The starting design was a 118-residue nanobody (VHH) that sat across helices and an intervening loop of its target, 6-carboxy-5,6,7,8-tetrahydropterin synthase from Eubacteriales. All structures and changes in binding were predicted by computation, and none was checked by measurement.

Target sequence: MYRLTVIKRFAAAHRLVNYQGQCARLHGHTWTVEVSVGGEKLDSCGMLIDFRALKELVGKIVGELDHSYLNDLHPFNELNFNPTAENLARHIFYKLKSLLPPDLTMSEVRVWESPDVCASYREDVIP

Starting design: ELQLVESGGGLVQAGGSLTVSCAASGRTISTFVLGWSRQAPGKERELVAVILPPDQANYADTVKGRFTISRDNAKNTLYLQMNSLKPEDTAMYYCAADEFFSPGWDYWGQGTQVTVSG

Predicted complex (target, then binder):
């Protein structure tokens, strides 16, 4: 029911293999990652989770990407798996899901390759 | 701590099929990047299949169309179905799991031997 959102940024380079266009060349971005988590139970202070704690969890994952060449990082260094904004959003989602306290659920991850464009990932909810 | 144990290897005729399994314990595998690598004697280890959460699979060109990676989260087990096997597929097959954005795999099994004759 409640949703909390944290934004973190990192600087990293990438390129898209087997792609025709400028993105096939090595280039860098300041990436923006927006993480949303959900939950229903508030603590005695009326918080779902302390924002400082949520920022720390997100920072652990985003910190692994910072100042890197994404194509050298797993899983992007395998089987022509390109570090697109879509793939970043999905992989950040599942890495955070593994760290999240059991009372919280992952809602969405949005990855901005530039200020103008964003890819997002959320799990499907089927009624 | 995640532990991985492969099984199901054996001897099979060329053109045949075989499934190898990788049982995981200690942690659930539902959020991991999982993969199968193989190593023939005197050759470098080759990643042949990877499955990414939730269920995206990618394959090496040498096995595409013949091999299928899958997992069963309820049994905490990773599978590799190998069809149309060739003598060149003879190798020790290893499962692996990755938790972090580092350059390598974090966990490895001990391997299961697949031998294709014929």
């Amino acid at each position: 029911m409640y949703r909390l959102t944290v934004i973190k940024r990192f600087a990293a380079a990438h390129r898209l293999v087997n792609y025709q266009g400028q993105c096939a060349r090595l280039h860098g971005h300041t990436w923006t990652v927006e993480v949303s988590v959900g939950g229903e139970k508030l603590d005695s202070c009326g918080m779902l989770i302390d924002f400082r704690a949520l920022k720390e969890l997100v920072g652990k994952i985003v910190g692994e990407l910072d100042h890197s060449y994404l194509n050298d990082l797993h899983p992007f260094n395998e089987l022509n798996f390109n570090p697109t904004a879509e793939n970043l959003a999905r992989h950040i989602f599942y890495k955070l899901k593994s760290l999240l306290p059991p009372d919280l659920t992952m809602s969405e991850v949005r990855v901005w390759e530039s200020p103008d464009v964003c890819a997002s990932y959320r799990e499907d909810v089927i009624p | 701590e995640l532990q991985l144990v492969e099984s199901g290897g054996g001897l099979v005729q060329a053109g045949g099929s075989l499934t190898v399994s990788c049982a995981a314990s200690g942690r659930t595998i539902s959020t991991f990047v999982l993969g199968w690598s193989r190593q023939a004697p005197g050759k470098e280890r080759e990643l042949v299949a990877v499955i990414l959460p939730p269920d995206q699979a990618n394959y090496a060109d040498t096995v595409k169309g013949r091999f299928t990676i899958s997992r069963d989260n309820a049994k905490n087990t990773l599978y590799l179905q190998m069809n149309s096997l060739k003598p060149e597929d003879t190798a020790m097959y290893y499962c692996a799991a990755d938790e972090f954005f580092s350059p390598g795999w974090d966990y490895w099994g001990q391997g299961t031997q697949v031998t294709v004759s014929g």

Residues are numbered sequentially along each chain, not by an antibody scheme. In the binder's CDR3, F101 lay among target residues I61, E64, L65, L73, F76, H91, I92 and K95, while D98 hydrogen-bonded to target H74. CDR2 covered target P75, F81, R90, H91 and Y94. In CDR1, T31 met the helix bearing target Y94 and V33 met the loop, which the framework also touched at target E78 and L79. Each design below carried one swap in the binder and was compared with the current lead, initially the starting design.

Relative to the starting design, D98R was predicted to strongly disfavor complex formation. The aspartate had rested against target H74 and hydrogen-bonded to it, whereas the arginine variant could not be placed reliably on the target. A long, positive side chain may be ill suited to a site near target H74 and K95.

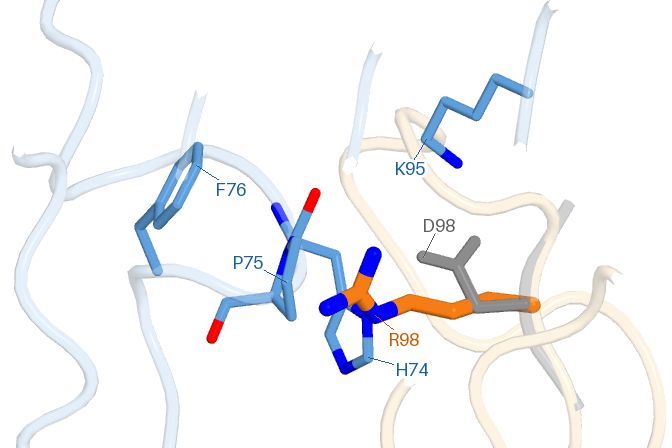
D98R laid onto the earlier design's pose near target H74, P75, F76 and K95, with the old side chain gray, the new one orange and target residues blue. In every panel, a dashed line is a polar contact in that particular model; the discussion ignores those that don't recur across predictions.

In silico, the F101P variant's affinity declined relative to the current lead. Proline reached only target E64 and L65, giving up most of the hydrophobic pocket that the phenyl ring had filled. The backbone hydrogen bond to E64 also disappeared, consistent with proline's lack of an amide hydrogen.

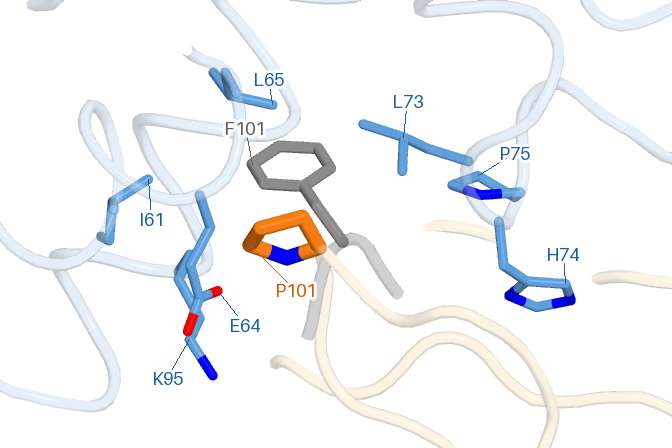
F101P with target I61, E64, L65, L73 and K95.

By the model's reckoning, the F100M variant was about as good a binder as the current lead. Phenylalanine had leaned on target E64; methionine lay against H91 instead, and binder F101 stopped packing against E64. The exchange suggested some latitude at this CDR3 position, but it was not kept.

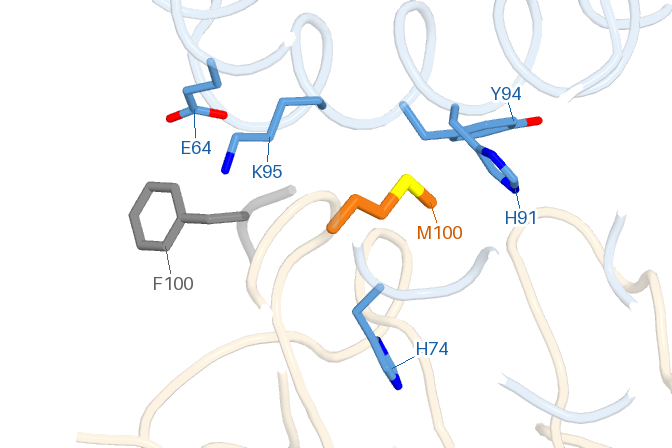
F100M with target E64, H74, H91, Y94 and K95.

Against the current lead, E99Q was predicted to make the nanobody a better binder, and it was carried forward. The glutamate's backbone had hydrogen-bonded to target K95, whereas glutamine only grazed K95 and S98, and binder F101 lost packing against target E64 and F76. The swap removed a negative charge from CDR3, but the contacts did not explain the gain.

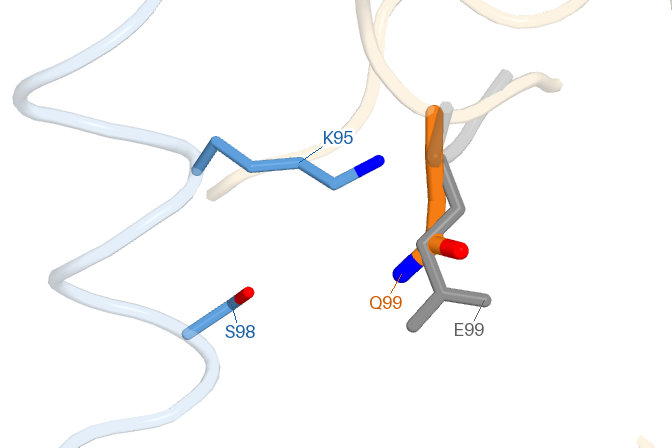
E99Q with target K95 and S98.

With L52H in place, the binder far outperformed the current lead in the predictions. Histidine kept leucine's contacts from CDR2 to target P75, F81 and H91 and added a hydrogen bond to H91. Binder F101 gained packing against target P75, F76 and K95, although binder V50, Q56 and N58 lost contacts. A ring able both to pack and to hydrogen-bond probably suited this partly polar patch. The design carrying E99Q and L52H became the current lead.

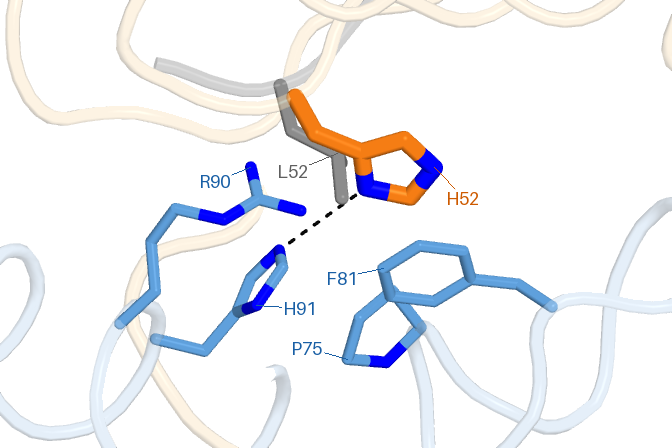
L52H with target P75, F81, R90 and H91.

Relative to this new lead, P53S seemed in the model to strongly disfavor complex formation. Serine retained proline's backbone hydrogen bond to target R90 and its contact with Y94, and also reached H91. Among shifts elsewhere, however, binder T31 came away from target Y94 and K97, and binder F101 from target P75. Proline's rigid ring may have held CDR2 in a shape that let the other loops seat well.

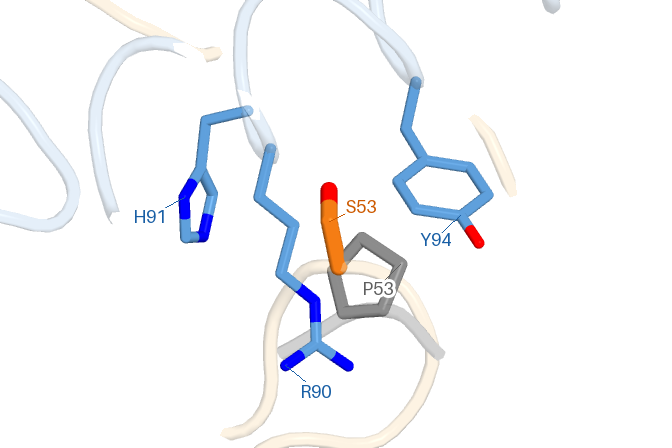
P53S with target R90, H91 and Y94.

The computed affinity of the D98F variant fell below that of the current lead. In the lead, the aspartate formed a salt bridge with target K95 as well as its hydrogen bond to H74. Phenylalanine lay against H74 and P75 but made neither polar interaction, and the added packing apparently did not compensate.

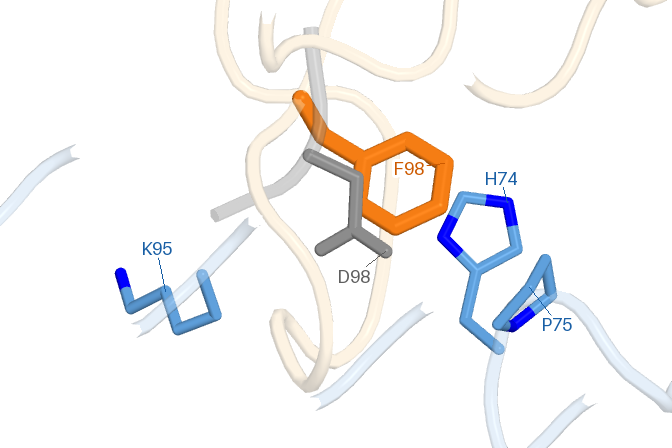
D98F with target H74, P75 and K95.

The model rated the T31Y variant about as strong a binder as the current lead. Tyrosine touched the same target residues as threonine, namely Y94, K97 and S98, so the larger side chain found no new partner. Threonine was retained.

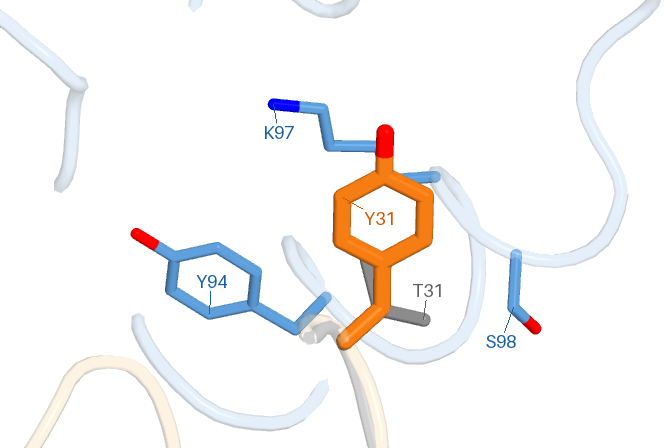
T31Y with target Y94, K97 and S98.

Against the current lead, F101Y was predicted to yield a poorer binder. Tyrosine stayed in the pocket and hydrogen-bonded to the backbone of target I92. It gained packing against E64 and L73 but lost it against H91 and I92, along with the backbone hydrogen bond to E64. The largely nonpolar pocket seemed to accommodate the hydroxyl only at a cost to the ring's fit.

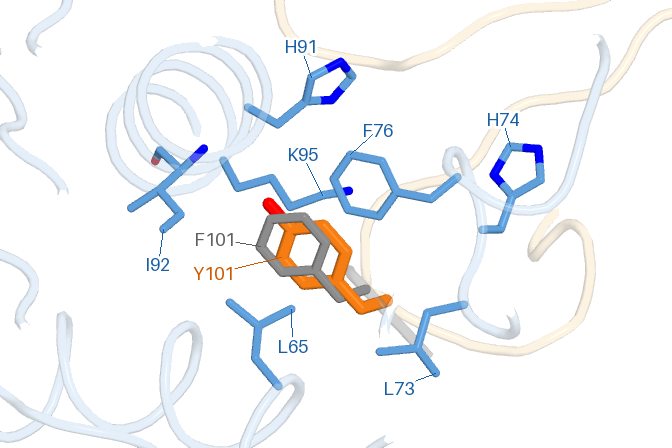
F101Y with target L65, L73, F76, H91, I92 and K95.

With F101G in place, the modelled binder fell far short of the current lead. Lacking a side chain, glycine merely brushed target E64 and K95 and no longer filled the pocket. Binder H52 also lost its packing and hydrogen bond with target H91, suggesting that the phenyl ring helped to position the interface beyond CDR3.

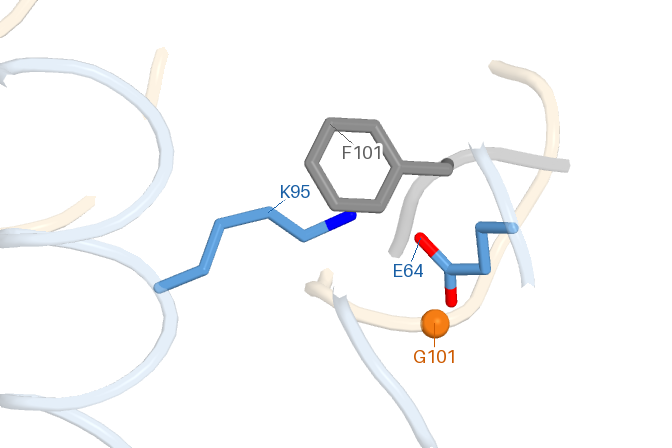
F101G with target E64 and K95, the old binder laid onto the new pose.

Compared with the current lead, Q56A was predicted to make complex formation much less favorable. The CDR2 glutamine had hydrogen-bonded to target R90, which alanine scarcely reached. Binder P54 picked up a contact with R90, and packing against target K95 passed from binder F101 to F100. The missing hydrogen bond was the likeliest cause of the decline.

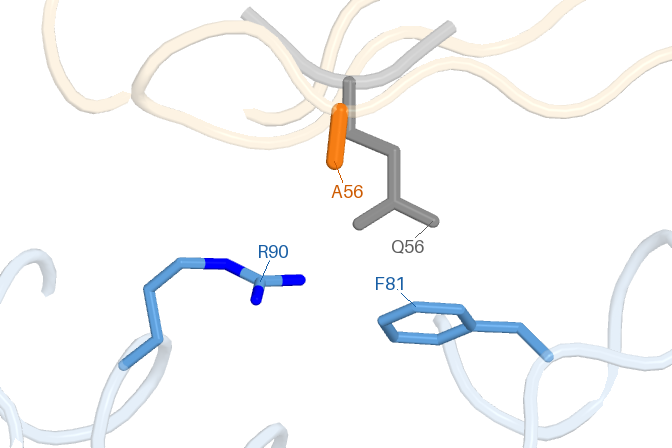
Q56A with target F81 and R90.

In silico, affinity dropped relative to the current lead with Q56F. Despite its size, phenylalanine made only glancing contact with target R90 and could not replace glutamine's hydrogen bond. Contacts elsewhere shifted as they had with alanine. The penalty was smaller, but bulk appeared to be no substitute for a polar partner to R90.

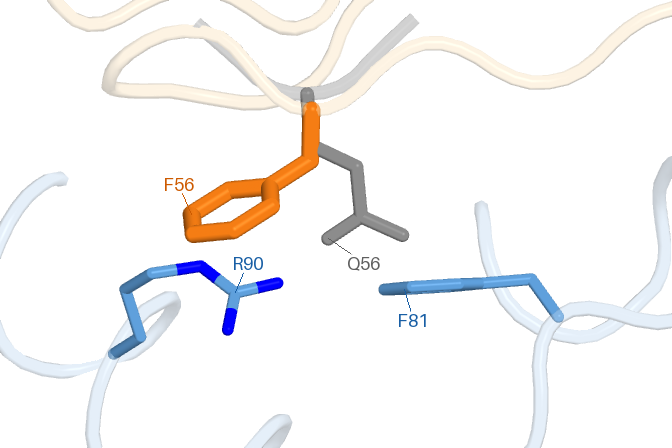
Q56F with target F81 and R90.

By the model's estimate, the D98N variant bound about as well as the current lead. Asparagine preserved the packing and hydrogen bond with target H74 and replaced the salt bridge to K95 with a hydrogen bond. Set beside arginine and phenylalanine, it suggested that compact size and hydrogen bonding mattered more here than a negative charge. The lead kept its aspartate.

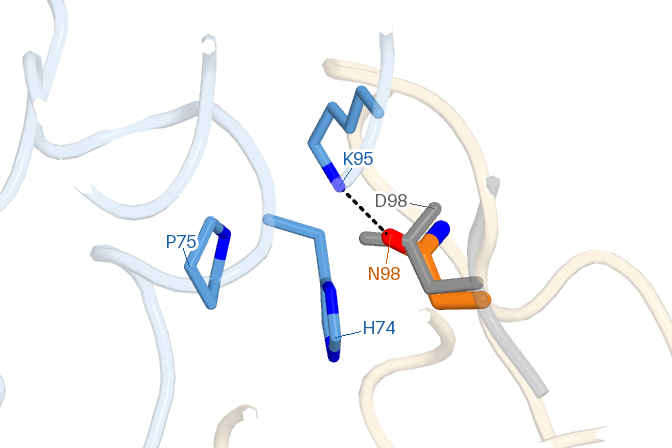
D98N with target H74, P75 and K95.

P53Y was predicted to leave the nanobody a weaker binder than the current lead. Tyrosine kept proline's contacts with target R90 and Y94 and extended to H91 and K95. Meanwhile binder T31 lost target Y94 and K97, and binder V33 lost target P75, so the local gains may have come at the expense of CDR1.

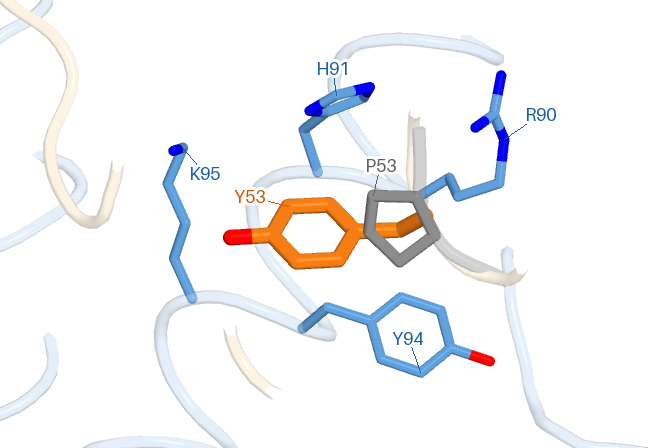
P53Y with target R90, H91, Y94 and K95.

Carrying P53V, the binder was expected to underperform the current lead. Valine maintained the contacts with target R90 and Y94 and added one with H91, but binder H52 lost its hydrogen bond to that histidine. Every replacement for P53 had touched H91 and still fared worse, which pointed to a role for proline in shaping the loop.

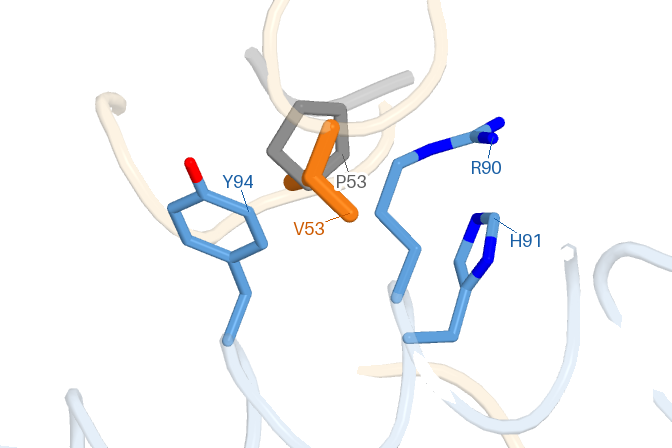
P53V with target R90, H91 and Y94.

Relative to the current lead, H52N was computed to disfavor complex formation by a wide margin. Asparagine still hydrogen-bonded to target H91 and lay against F81 and H91, but no longer reached P75. Leucine had offered the packing without the hydrogen bond, so histidine's advantage probably lay in supplying both.

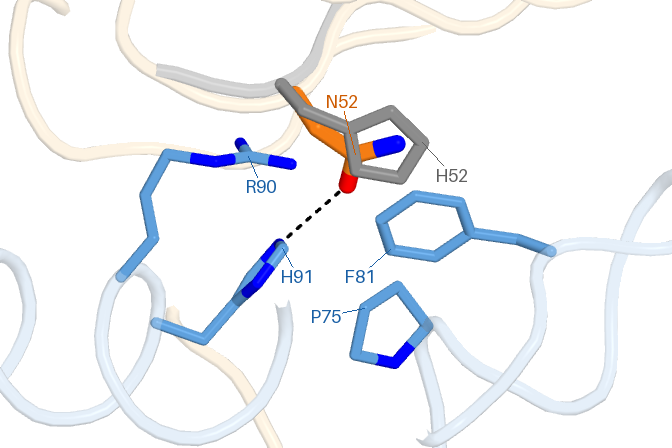
H52N with target P75, F81, R90 and H91.

The best design overall combined L52H and E99Q. It was predicted to bind far better than the starting design, and its interface was modelled with confidence.

Final design: ELQLVESGGGLVQAGGSLTVSCAASGRTISTFVLGWSRQAPGKERELVAVIHPPDQANYADTVKGRFTISRDNAKNTLYLQMNSLKPEDTAMYYCAADQFFSPGWDYWGQGTQVTVSG

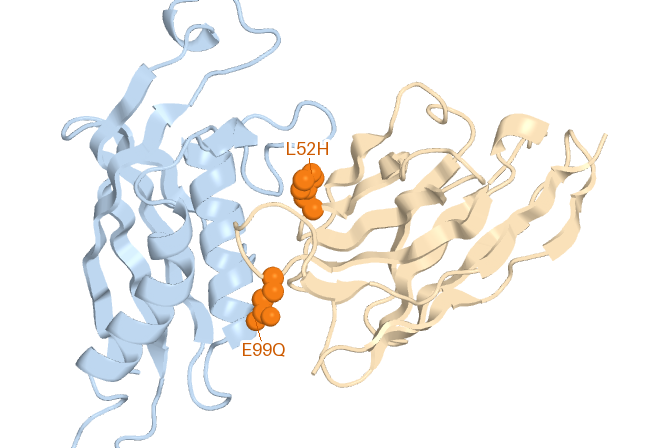
The whole final complex, with the target pale blue, the binder pale orange and the side chains changed by L52H and E99Q as orange spheres.

Against this target, the predictions favored a binder anchored by phenylalanine at 101, in the pocket lined by target I61, L65, F76 and I92. In CDR2 they favored histidine at 52 to cover target P75 and F81 while hydrogen-bonding to H91, proline at 53 against target Y94, and glutamine at 56 to engage target R90. In CDR3, position 98 was best served by a compact hydrogen-bonding side chain, aspartate or asparagine, facing target H74 and K95, and glutamine was preferred to glutamate at 99 for reasons that remained unclear. Tyrosine at 31 and methionine at 100 were tolerated without benefit. The predictions argued against removing or hydroxylating the ring at 101, placing bulky side chains at 98, replacing P53, shrinking H52 to asparagine or giving up the hydrogen bond at 56, even where a swap brought new contacts of its own.